Fitting a nanobody to the strands and loops of PaaI

A protein surface made of strands and loops poses an awkward chemical problem. On this face of PaaI, a bacterial phenylacetic acid degradation protein, acidic and basic side chains lie among hydrophobic ones, beside glycine-rich loops. A binder has to cover the greasy parts while leaving charges and backbone groups with either water or a hydrogen-bonding partner.

The target sequence is: MTVERVRDFIMARDTFAQHLGMSLDEVREGFARATMPVDDRHRNGVGLVHGGAIFALADLAFAAAANTSGVVSLSLTASISFLNAGRKGPLAAEAREISATKRIATYEVRVLDGEGTLLALCQATAYRKSHPIPEDDEEGKATS

The starting binder, a 112-residue nanobody, is: EVQLVESGGGLVQAGGSLRLSCVASGIIIRKSFMAWYRQPPGNERDWVATIVSPYTYYADSVKGRFTVSRDNAKNTLYLQMNSLEPEDTATYYCWDFTNRIWGQGTLVTVSS

All structures and binding changes here come from computer prediction, with nothing measured in the lab. Residues are numbered sequentially along each chain, without an antibody numbering scheme. Each trial alters the current lead, initially the starting design, and is compared with it.

Trial 1 makes the substitution Y55→L in the binder's CDR2, and the model expects diminished binding. The tyrosine only grazes the target's T35, M36 and P37, and with leucine the model cannot place the binder reliably. Such light contact does not explain the loss well, though a flat ring may cover this patch better than a branched chain.

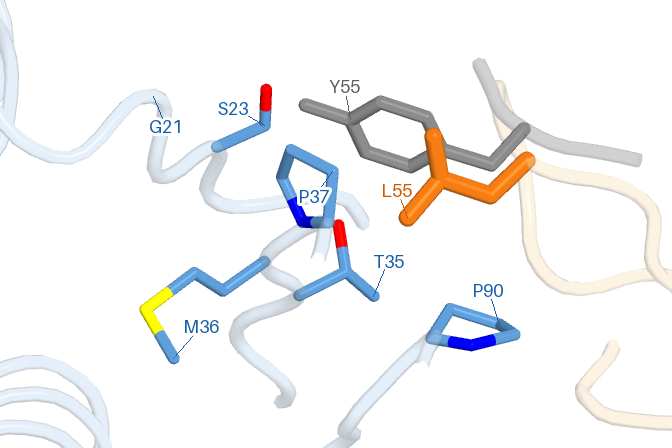
Y55→L near target T35, M36 and P37, with the old side chain gray, the new one orange and target residues blue. Throughout, dashed lines are the polar contacts of just the one model drawn; the description keeps to bonds found in a majority of the models.

Trial 2 tries R100→P in CDR3, which appears to compromise predicted binding. The binder's arginine rests against the target's R110 despite their shared charge, and the proline variant has no dependable pose. Arginines can stack their flat ends together, so the contact may be useful, and proline could also distort the loop.

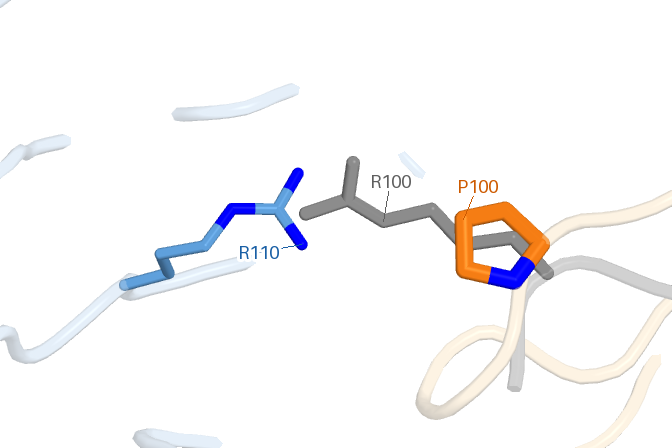
R100→P beside target R110.

In trial 3, F33→D in CDR1 is predicted to hinder binding severely. The binder's phenylalanine lies against the target's R33, A92 and L112, and without it the model finds no convincing arrangement. Aspartate might seem a natural partner for that arginine, but it probably trades a broad nonpolar contact for a charge that is costly to bury.

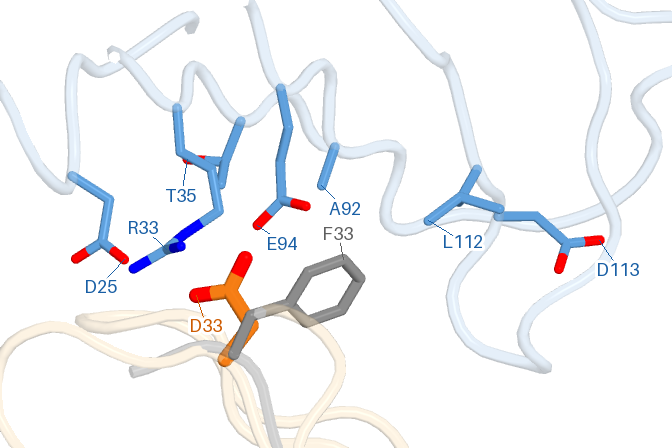
F33→D laid onto the earlier design's pose, near target R33, A92 and L112.

Trial 4 combines S32→N and R100→D, and according to the prediction the pair makes the binder far worse at holding the target. The serine only brushes the target's R33, while the arginine leans on its R110. The variant's placement is uncertain, and neither substitution can be blamed alone. Offering R110 an opposite charge is evidently not enough in this combination.

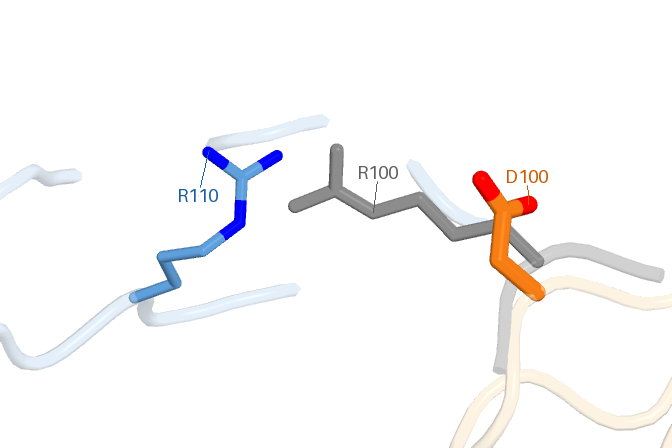
R100→D laid onto the earlier design's pose, beside target R110.

Given T50→Q in CDR2, in trial 5, the model expects greatly diminished binding. The binder's threonine sits against the target's G114 and hydrogen bonds to its backbone. Glutamine can form hydrogen bonds too, but yields no reliable pose, perhaps because its polar end reaches too far for so close an approach.

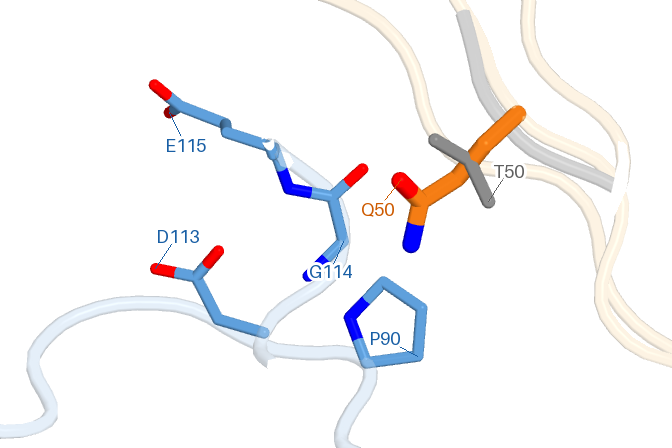
T50→Q laid onto the earlier design's pose, near target G114 and E115.

Trial 6 tests T50→L, which appears to compromise predicted binding badly. Leucine has no hydroxyl to offer the backbone of target G114, and the model again cannot settle on a complex. Since both a polar and a nonpolar replacement fare poorly, threonine's combination of small size and hydrogen bonding seems to matter.

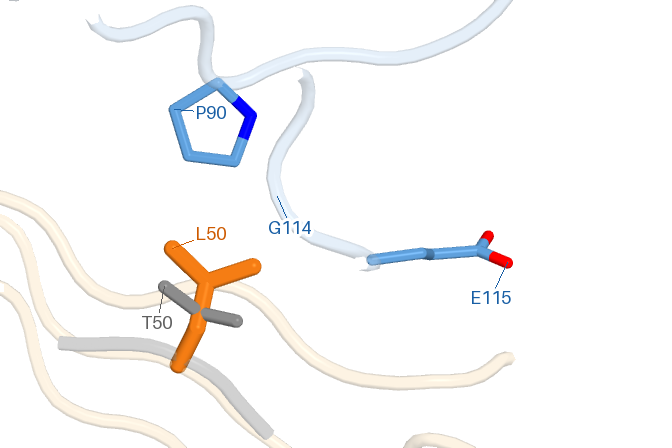
T50→L laid onto the earlier design's pose, near target P90, G114 and E115.

Trial 7 pairs T50→H with Y55→L, and together they are predicted to hinder binding greatly. The variant gives up both the threonine at target G114 and the tyrosine near target P37, and has no trustworthy pose. Y55→L is already unfavorable alone, so histidine's share is unclear, although its bulk fits the idea that position 50 has little room.

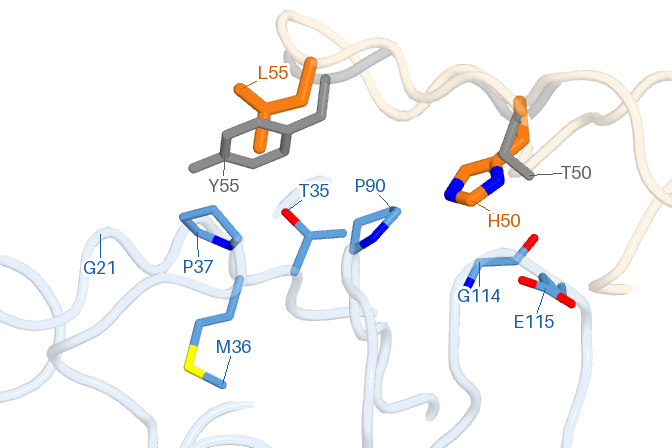
T50→H and Y55→L laid onto the earlier design's pose, near target G114, T35 and P37.

Trial 8 brings S32→A and T98→I, which according to the prediction leave the binder much worse at holding the target. The serine has little contact, but T98 in CDR3 nestles against the target's F31 and E94 and hydrogen bonds to its R33 and E94, with a further backbone bond to R96. Isoleucine keeps the branched shape without the hydroxyl, and the pose becomes uncertain. Lost hydrogen bonds are a plausible cause, though the substitutions are not separated here.

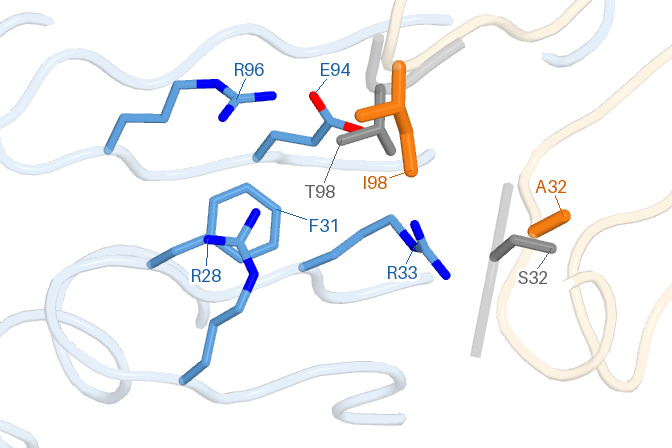
T98→I and S32→A, with target F31, R33, E94 and R96.

Given K31→T in CDR1, in trial 9, the model expects greatly improved binding. The binder's lysine sits near the target's R7, one positive charge beside another. Threonine keeps the backbone hydrogen bond to target R33, and both touches and hydrogen bonds to target E26. The binder's F33 also gains contact with target E94. Relief from repulsion and a closer polar fit probably both contribute, and this variant becomes the current lead.

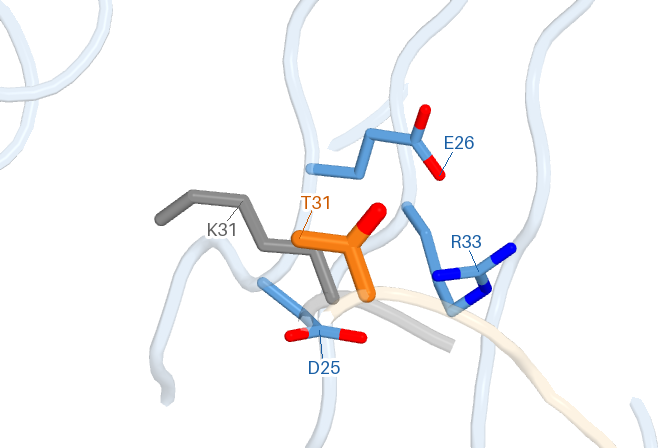
K31→T near target D25, E26 and R33.

Trial 10 makes Y57→D in CDR2, which appears to compromise predicted binding heavily. In the current lead, this tyrosine lies across the target's K88, P90 and G114. The aspartate variant cannot be placed with confidence, even with that lysine nearby. A negative charge may be poorly accommodated beside proline and loop backbone, with the target's acidic E115 not far away.

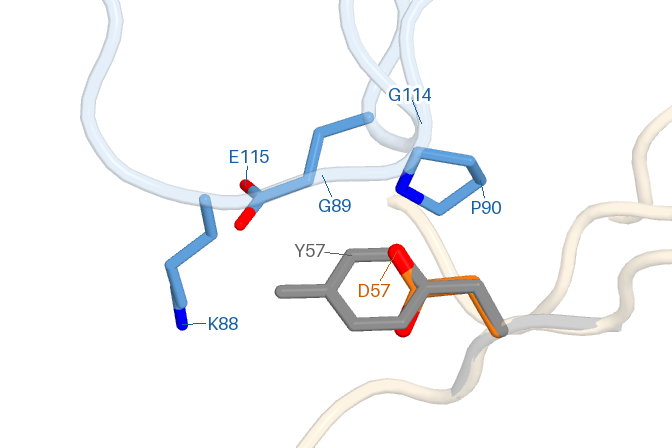
Y57→D laid onto the earlier design's pose, near target K88, P90, G114 and E115.

In trial 11, T98→A is predicted to hinder binding severely. Alanine cannot make side-chain hydrogen bonds to the target's R33 and E94, it offers less surface to target F31, and no reliable pose emerges. This time the substitution stands alone, so the threonine clearly matters to the model. Alanine and isoleucine both lack its hydroxyl, which points to that group as the likely reason.

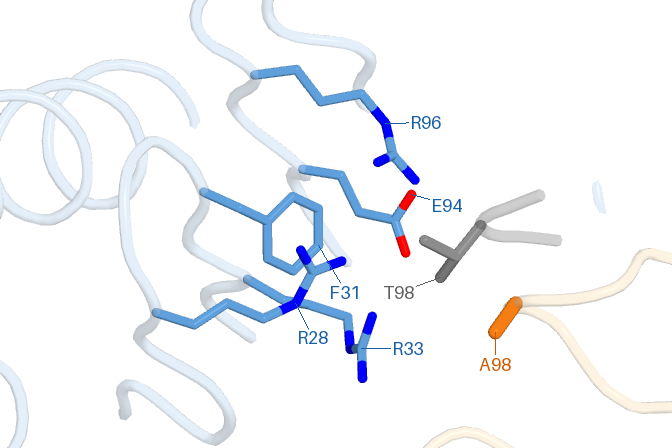
T98→A among target F31, R33, E94 and R96.

Trial 12 tries R100→K, and according to the prediction it makes the binder worse at holding the target. Lysine leaves a positive charge near the target's R110, just as arginine does, while the binder's F33 loses its contact with target E94. The contacts explain little here, but charge alone seems not to account for the preference for arginine.

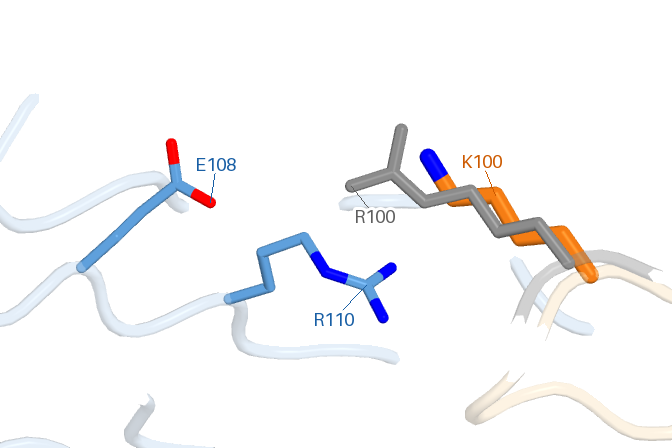
R100→K near target E108 and R110.

Given S53→G and Y57→A together in CDR2, in trial 13, the model expects improved binding. The serine merely skims the target's D25 and T35, whereas glycine makes a backbone hydrogen bond to D25. Alanine gives up the tyrosine's broad contact and only just reaches target P90, against which the binder's V52 now rests. Smaller side chains may let the loop settle differently, though neither substitution can claim the credit alone. The ring at 57 is dispensable in this setting, which suggests that aspartate's charge was part of its trouble. Both substitutions join K31→T in the current lead.

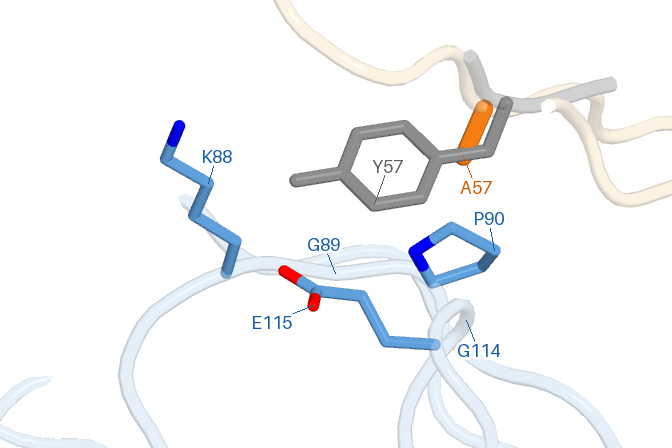
Y57→A near target K88, P90 and G114.

Trial 14 makes I28→T in CDR1, which appears to be neutral for predicted binding. Neither isoleucine nor threonine keeps steady contact with the target, so the change in polarity probably has little to act on. The current lead retains isoleucine.

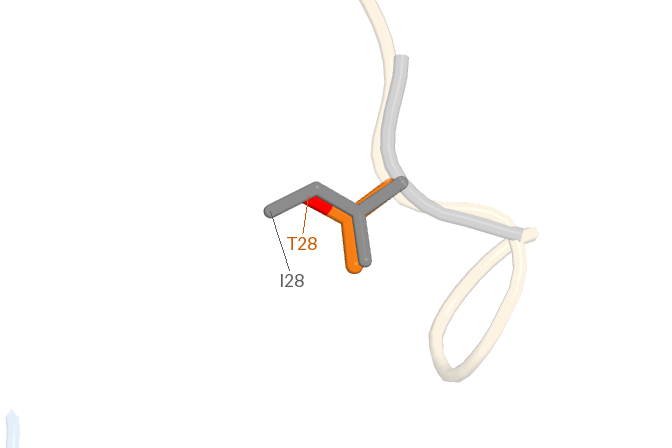
I28→T, with no target residue close enough to be drawn.

In trial 15, P54→K in CDR2 is predicted to help binding. Proline has a glancing contact with the target's T35, and lysine an equally faint one with its S23. These contacts do not explain the gain, although removing proline might free the loop to adjust. The substitution is carried forward.

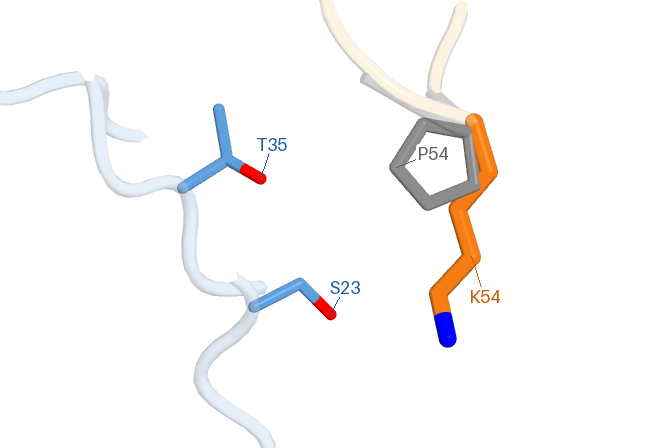
P54→K near target S23 and T35.

That variant is the best design overall, carrying K31→T, S53→G, P54→K and Y57→A. Its modelled interface is confident, and its predicted binding is far better than that of the starting design.

Its sequence is: EVQLVESGGGLVQAGGSLRLSCVASGIIIRTSFMAWYRQPPGNERDWVATIVGKYTAYADSVKGRFTVSRDNAKNTLYLQMNSLEPEDTATYYCWDFTNRIWGQGTLVTVSS

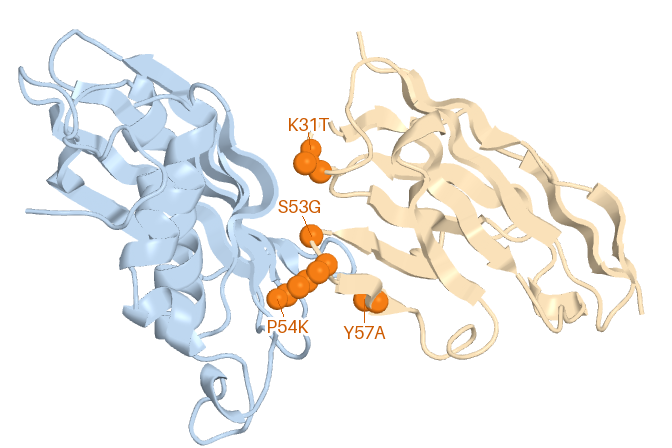
The whole final complex, with the target pale blue, the binder pale orange and side chains that differ from the start as orange spheres.

On this target, the predictions favor a nonpolar ring set among small, closely fitted polar groups. The binder's F33 covers target R33, A92 and L112. Its T98 supplies a compact hydroxyl for target R33 and E94, and its T50 does the same for the backbone of target G114. Around them, the binder's Y37, W47 and F97 meet the target loop from G114 to G116, although those three positions were never varied.

At the edges, the predictions favor a short, neutral residue at binder position 31. In the final model, that threonine still touches target E26 and keeps its backbone bond to R33, though the hydrogen bond to E26 is no longer evident. In CDR2 they favor glycine at 53 together with alanine at 57, lysine over proline at 54, and tyrosine at 55, which ends up lying against target T35, M36, P37 and P90. Arginine remains the preferred residue at 100, despite the target's neighboring R110.

The predictions argue against bulkier side chains at binder position 50, losing the hydroxyl at 98, lysine at 31, and aspartate in place of the rings at 33 or 57. None of the aspartates placed near a basic target residue pays off, so the modelled site seems to ask for shape and hydrogen bonding before simple charge pairing.